Mutations in a minibinder against a Meiothermus FAD binding domain-containing protein

The starting design, an 83-residue minibinder, lay with its first strand paired along a strand of the target, an FAD binding domain-containing protein from Meiothermus. All structures were predicted, and every change in binding was estimated from them by computation rather than measured.

Target sequence: MYTAPFTYKKATSLAEAIQLLQQDPEAKLLAGGHSLIPAMKLRLTAPSTLVDISKLPELRGVRREGDTLVIGAMTTYRELENHPLMKEHCPLIPQVLHHVGDPMVRSKGTIGGSLAHADPAADLPAAVLALEAKIKAQGPSGARVVEAGQFFTGMFSTALQEGEILTEVHVPIRPGARMAYAKFPHPASRYAVVGVAVVVE

Starting design: GEKLIRVRIYISVDSDDDDDLEEFAADFSLFKYTPNGWYALKAEEKNEEEIMEVVRKAFKGSPYYKKIEKLIRKVLGMKDEDQ

Folding the sequences together gives this model.
């Protein structure tokens, strides 16, 4: 196995990342990286340029802004699972991430990468939908916010437009709300798994 | 006063087998399939008993019914049924 030829660029700012995507329509984001690189080794994707945003500090962390938790898109599963604001105000997401068994995935997987991938079998999109979260995208014309119910447009498909970067997830803080996540094996199939996200208010 | 409740349930299915996916679709006959492939059930402006009736109608006959009912009762703070 060998990788397809590509150019790697490490963005030093969000503005630079957006500019790089504008300059090359074939460019792809590298967002905490591990899952994209194995696909390239199998020649399943062949971008001309990979733009790495994993080190941009403005895209990491969790903060509270009024009645909203703001989660940077490059915040890792491990950071989210252990974050005090998440445990206090949005325990659904740490519960989902607790089911991720692979320590390398927990340390490198990001909430933005999971949502932008939009795998219908994935657990985080279901949680984000149940929370009625909003997704912030930033592109050449500025930023916009998309409701989770409108963000996922099909299997492996999102409302992100060409040149946009998913930058933040906005989760409403709902005092008194209760939430849980569970996974169940299918009774007729040992390998099929059903994930259930519940939010009550 | 009676407390009115809003419940959102989203279900993801992870399977490599098309026959399993067909069985899941049959098991969730009252759920709406979303464009992104998640099954969704929403119930709003209901008391606890009304919520459990919606859940029963949606899942009765499904192999997941007791497990999902138990999860929802836990989230609502209700006692488990004796069985």
């Amino acid at each position: 196995m060998y990788t397809a030829p590509f150019t790697y660029k490490k963005a030093t700012s969000l503005a630079e990342a957006i500019q790089l995507l504008q300059q090359d329509p074939e460019a792809k984001l590298l967002a905490g990286g591990h899952s994209l690189i194995p696909a390239m080794k199998l020649r399943l994707t062949a971008p001309s340029t990979l733009v790495d945003i994993s080190k941009l500090p403005e895209l990491r962390g969790v903060r509270r802004e009024g009645d909203t938790l703001v989660i940077g898109a490059m915040t890792t599963y491990r950071e989210l699972e252990n974050h005090p604001l998440m445990k206090e105000h949005c325990p659904l997401i740490p519960q989902v991430l607790h089911h991720v068994g692979d320590p390398m995935v927990r340390s490198k997987g990001t909430i933005g990468g999971s949502l932008a991938h939009a795998d219908p079998a994935a657990d985080l999109p279901a949680a984000v939908l149940a929370l009625e979260a909003k997704i912030k995208a930033q592109g050449p014309s500025g930023a916009r916010v998309v409701e989770a119910g409108q963000f996922f447009t099909g299997m492996f498909s999102t409302a992100l437009q060409e040149g946009e970067i998913l930058t933040e997830v906005h989760v409403p803080i709902r005092p008194g709300a209760r939430m849980a996540y569970a996974k169940f094996p299918h009774p007729a199939s040992r390998y099929a798994v059903v994930g259930v996200a519940v939010v009550v208010e | 006063g009676e407390k009115l409740i809003r419940v959102r349930i989203y279900i993801s299915v992870d399977s490599d087998d098309d026959d399993d996916l067909e069985e899941f679709a049959a098991d969730f006959s009252l759920f709406k399939y979303t464009p992104n492939g998640w099954y969704a059930l929403k119930a709003e402006e209901k008391n606890e008993e009304e919520i459990m009736e919606v859940v029963r109608k949606a899942f009765k006959g499904s192999p997941y019914y007791k497990k999902i009912e138990k999860l929802i009762r836990k989230v609502l703070g209700m006692k488990d049924e004796d069985q």

The binder's first strand formed backbone hydrogen bonds with the target between Val193 and Glu201. Its third helix covered target Phe184, Val196, Val198 and Val200, while its Trp38 lay against target Pro125, Ala126 and Leu129. Residues numbered above 83 always belong to the target. Each mutant was built from, and compared with, the best design so far, called the working design.

The first mutant, Ile5Val with Lys74Asp, ranked higher and became the working design. In the loop before the first strand, Val5 settled against target Val200 and Glu201, which isoleucine had only grazed. In the third helix, Asp74 formed a backbone hydrogen bond with target Arg178. Removing a positive charge near that arginine may have helped, although neither mutation was tested alone.

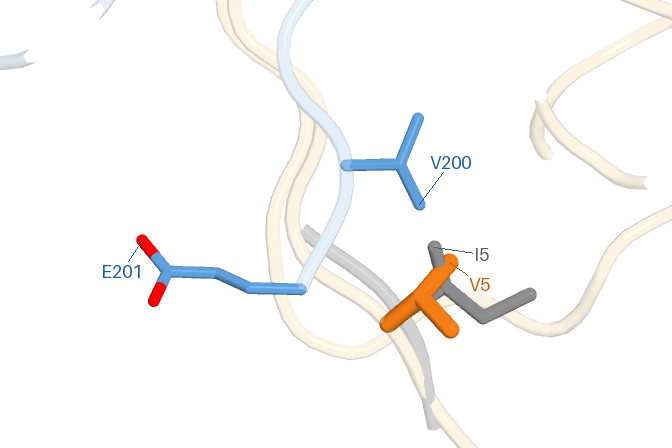
Ile5Val beside target Val200 and Glu201, with the old side chain in gray, the new in orange and target residues in blue. Here and below, any dashes link polar atoms that lie close in one sampled model; some don't hold up in repeat predictions, and the text doesn't count them.

Val5Met with Tyr64Ile was predicted to improve binding and was also carried forward. Met5 retained valine's partners. In the third helix, Ile64 touched target Pro187 in place of Phe184 and Val194, and the neighboring Pro63 also met Pro187. A smaller side chain may have seated this end of the helix better.

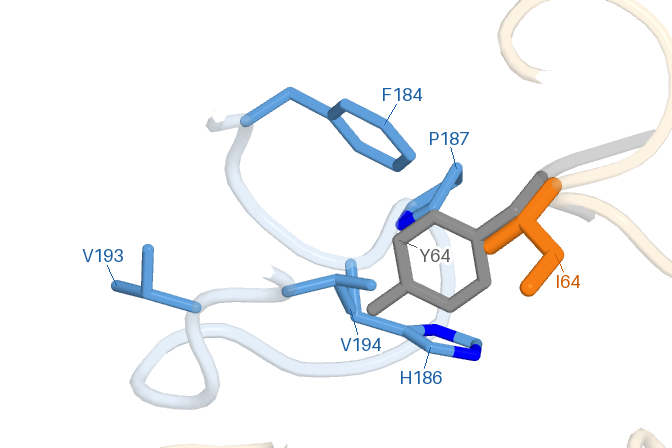
Tyr64Ile near target Phe184, His186, Pro187 and Val194.

Asp27Ile with Asn36Ser ranked about level and was not kept. Both lay in loops. Ile27 only brushed target His186, where aspartate had held no stable contact, and Ser36 preserved the packing on target Phe152 and Gly154.

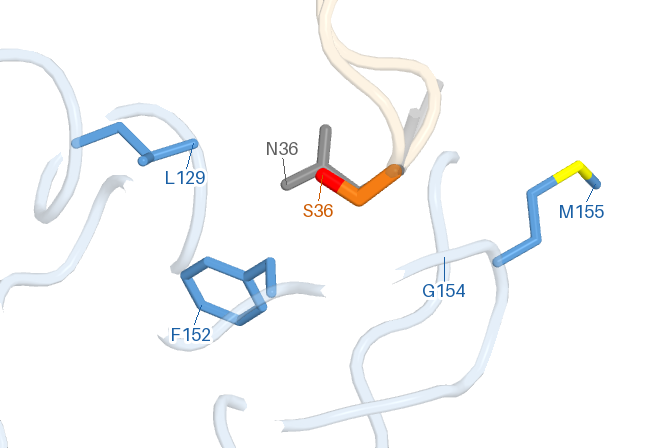
Asn36Ser near target Phe152, Gly154 and Met155.

Arg8Leu with Tyr10Arg was expected to reduce affinity and was discarded. The strand pairing survived, but Leu8 lost the salt bridges to target Glu132 and Glu201 and a hydrogen bond to the Ala130 backbone. Arg10 placed a charge against Ala126, Leu129 and Ala130, a nonpolar patch that tyrosine had covered. Either change could have been costly.

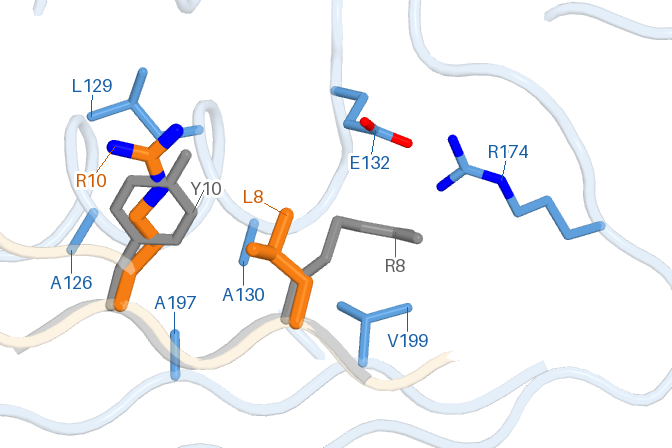
Arg8Leu and Tyr10Arg near target Ala126, Leu129, Ala130 and Glu132.

Ile64Phe with Val75Phe ranked far lower and was dropped. Phe64 added target Phe184, His186 and Val194 to its contact with Pro187. At the helix's other end, Phe75 gained Met179 but gave up valine's packing on Arg178 and Val200, while binder Leu71 left Val198. The rings may have been too bulky for the helix to lie flat.

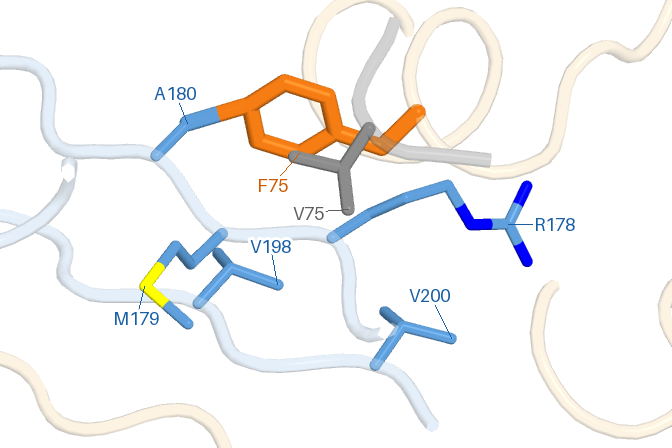
Val75Phe near target Arg178, Met179, Ala180, Val198 and Val200.

Pro63Gln with Lys67Pro left predicted binding essentially unchanged and was not adopted. Gln63, in the loop before the third helix, still touched target Pro187, and Pro67 still touched Phe184. Proline usually disrupts helices, but may have been tolerated this near the start of one.

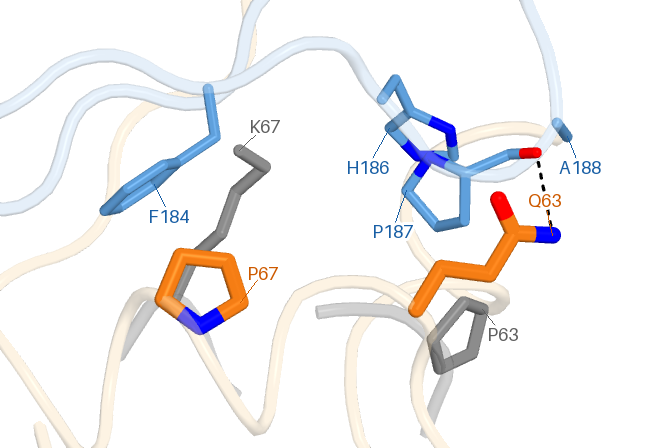
Pro63Gln and Lys67Pro near target Phe184 and Pro187.

Ser12His with Ile68Arg was inferior by the score and was set aside. On the first strand, His12 traded serine's hydrogen bond to target Asp123 for bonds to Tyr181 and the Ala121 backbone, and added packing. In the helix, Arg68 lost isoleucine's contact with Val196 and merely skimmed Phe184. Losing that hydrophobic contact may have outweighed anything histidine offered.

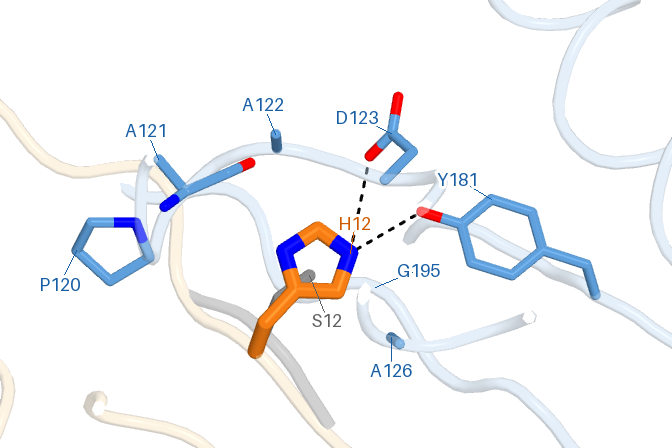
Ser12His near target Ala121, Asp123 and Tyr181.

Ile9Tyr with Gly77Tyr was predicted to weaken binding greatly and was rejected. Ile9 had packed from the first strand onto target Val198, and Gly77, just beyond the helix, had grazed Arg178. The mutant could not be placed reliably, so crowding by either ring remained conjecture.

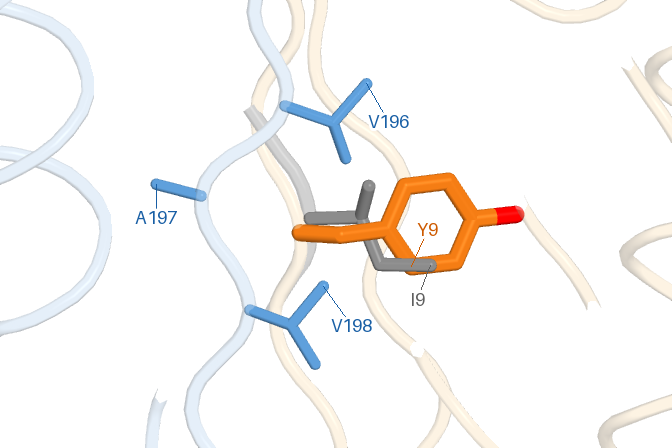
Ile9Tyr near target Val196, Ala197 and Val198.

Arg6His with Phe24Asn made little difference to the ranking, and the working design stood. His6 kept the backbone bond to target Glu201 but lost the salt bridges to Glu132 and Glu201. It also removed a positive charge near Arg174, which may have compensated. In the first helix, Asn24 exchanged a faint contact with His186 for faint ones with Ala188 and Ser189.

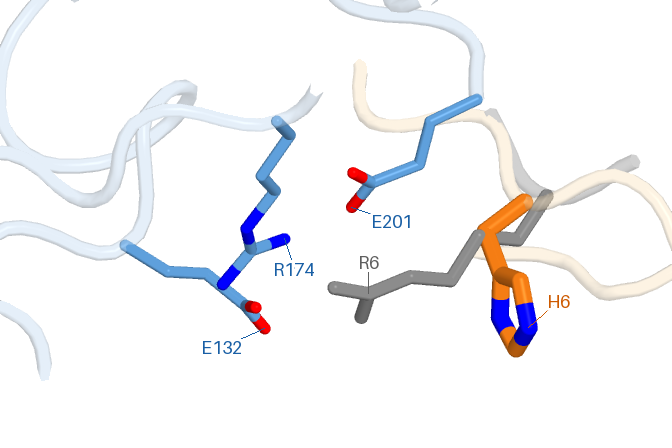
Arg6His near target Glu132, Arg174 and Glu201.

Met5Lys with Leu76Gln was expected to reduce affinity sharply and was abandoned. Met5 and the helix residue Leu76 had both packed on target Val200. No dependable pose emerged, but charged and polar replacements would plausibly have covered that valine poorly.

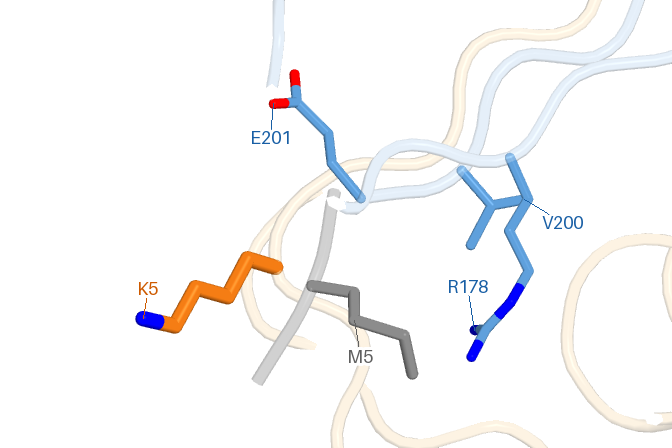
Met5Lys near target Arg178, Val200 and Glu201.

Asn36Ser with Ile68Asn ranked much lower and was not retained. Ser36 again preserved its loop contacts, whereas Asn68 packed on target Phe184 instead of Val196. Because Asn36Ser had appeared in a neutral mutant, Ile68Asn was the likelier cause. As with arginine there, a polar side chain had relinquished a hydrophobic partner.

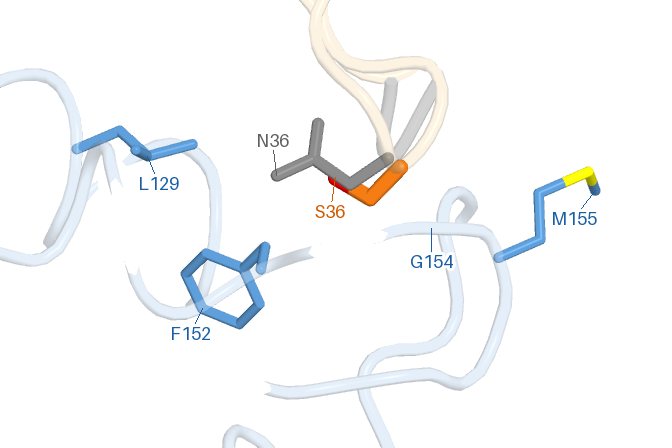
Asn36Ser near target Leu129, Phe152 and Gly154.

Tyr10Ser with Asn36Tyr was predicted to impair binding and was discarded. Ser10 hydrogen-bonded to the backbone of target Ala126 and Ala130 but no longer reached Leu129, and binder Arg8 lost its bond to Ala130. Tyr36 packed on Met155 instead of Phe152 and Gly154. The new polar bonds may have been a poor exchange for the lost packing.

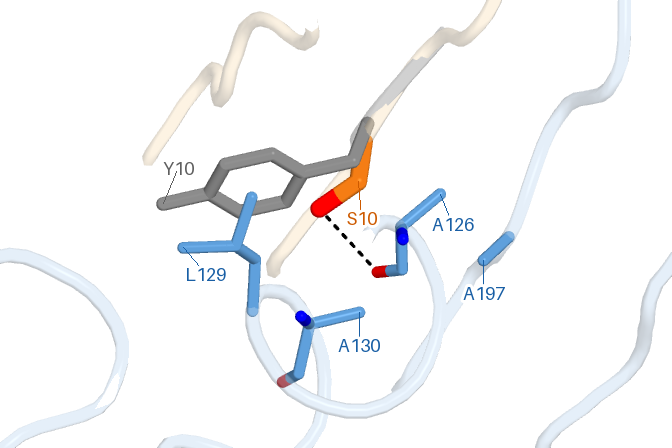
Tyr10Ser near target Ala126, Leu129 and Ala130.

Leu71Pro with Leu76His was far inferior by the score and was dropped. Leu71 had covered target Ala182, Val196 and Val198, while Leu76 had packed on Val200 and formed a backbone bond with Arg178. The mutant's position was uncertain. Proline could have broken the helix midway, and histidine could have suited Val200 poorly.

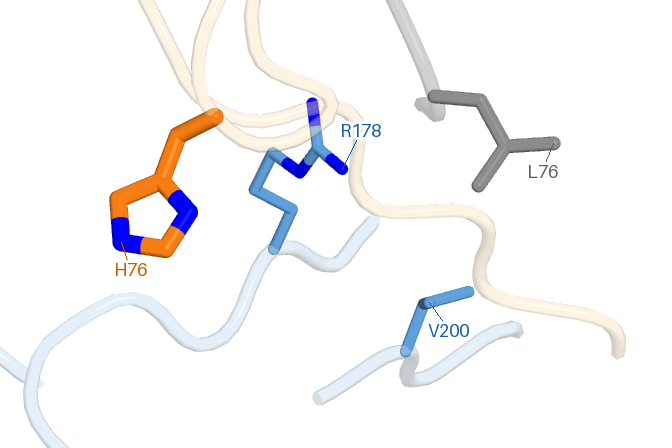
Leu76His near target Arg178 and Val200, with the mutant laid onto the working design's pose.

Ile9Val with Pro63Thr ranked about the same and was not taken forward. Val9 still packed on target Val198 and Thr63 on Pro187, although binder Ile64 lost touch with that proline. Valine, being branched, nonpolar and well suited to strands, apparently did isoleucine's job.

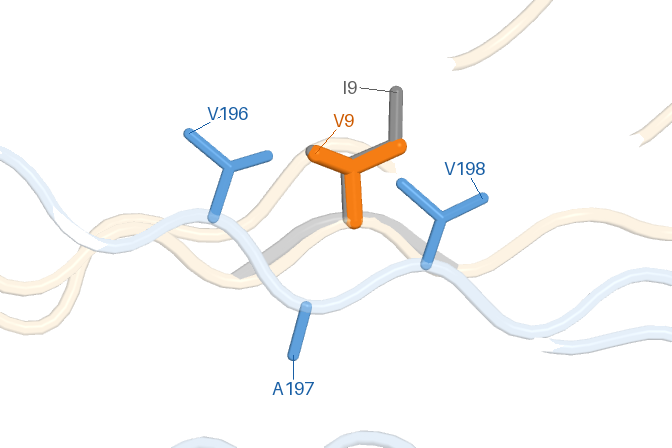
Ile9Val near target Val196, Ala197 and Val198.

Asp14Val with Ala40Arg was expected to enhance affinity and became the working design. At the end of the first strand, Val14 kept aspartate's packing on target Ala121 and its backbone bond to Val193, while binder Asp16 gained Tyr191. Position 40, in the third strand, had no lasting target contact before or after. Valine may have suited the strand and the nonpolar alanine better than a charge did, but the contacts did not settle which mutation mattered.

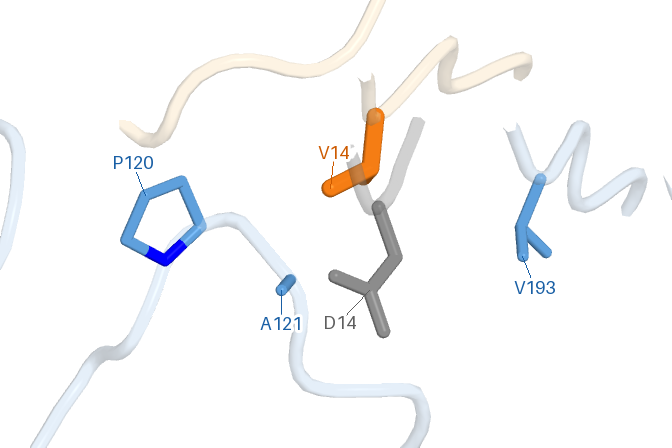
Asp14Val near target Pro120, Ala121 and Val193.

This mutant was the best overall. It differed from the start by Ile5Met, Asp14Val, Ala40Arg, Tyr64Ile and Lys74Asp, ranked far higher, and had a confidently predicted interface.

Final design: GEKLMRVRIYISVVSDDDDDLEEFAADFSLFKYTPNGWYRLKAEEKNEEEIMEVVRKAFKGSPIYKKIEKLIRDVLGMKDEDQ

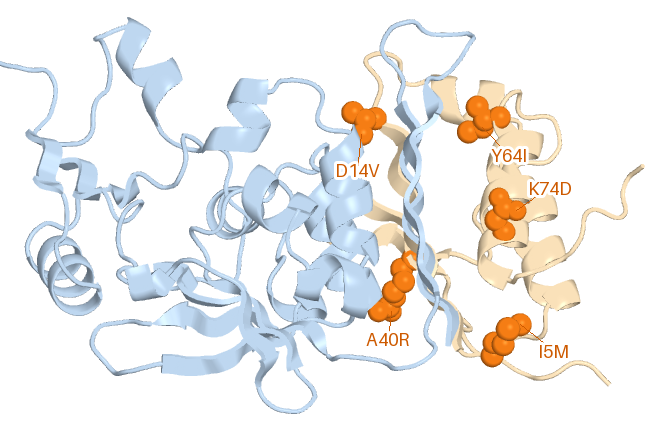
The final complex, with the target in pale blue, the binder in pale orange and the changed side chains as orange spheres.

The predictions favored a binder that paired with the target's strand from Val193 to Glu201 and covered the adjoining surface with aliphatic side chains. These were Met5, Val75 and Leu76 around target Val200, isoleucine or valine at 9 on Val198, Ile68 and Leu71 on Val196, Ile64 near Phe184, and Val14 on Ala121. They also favored keeping Arg8 for target Glu132 and Glu201, Tyr10 for Leu129 and Ala130, and Asp74 near Arg178. Binder positions 6, 24, 27, 63 and 67 appeared more permissive. Since mutations came in pairs, each preference remained an inference, but the changes to avoid were polar residues at 5, 68 or 76, loss of the ring at 10, large rings at 9 or 75, and proline in the middle of the third helix.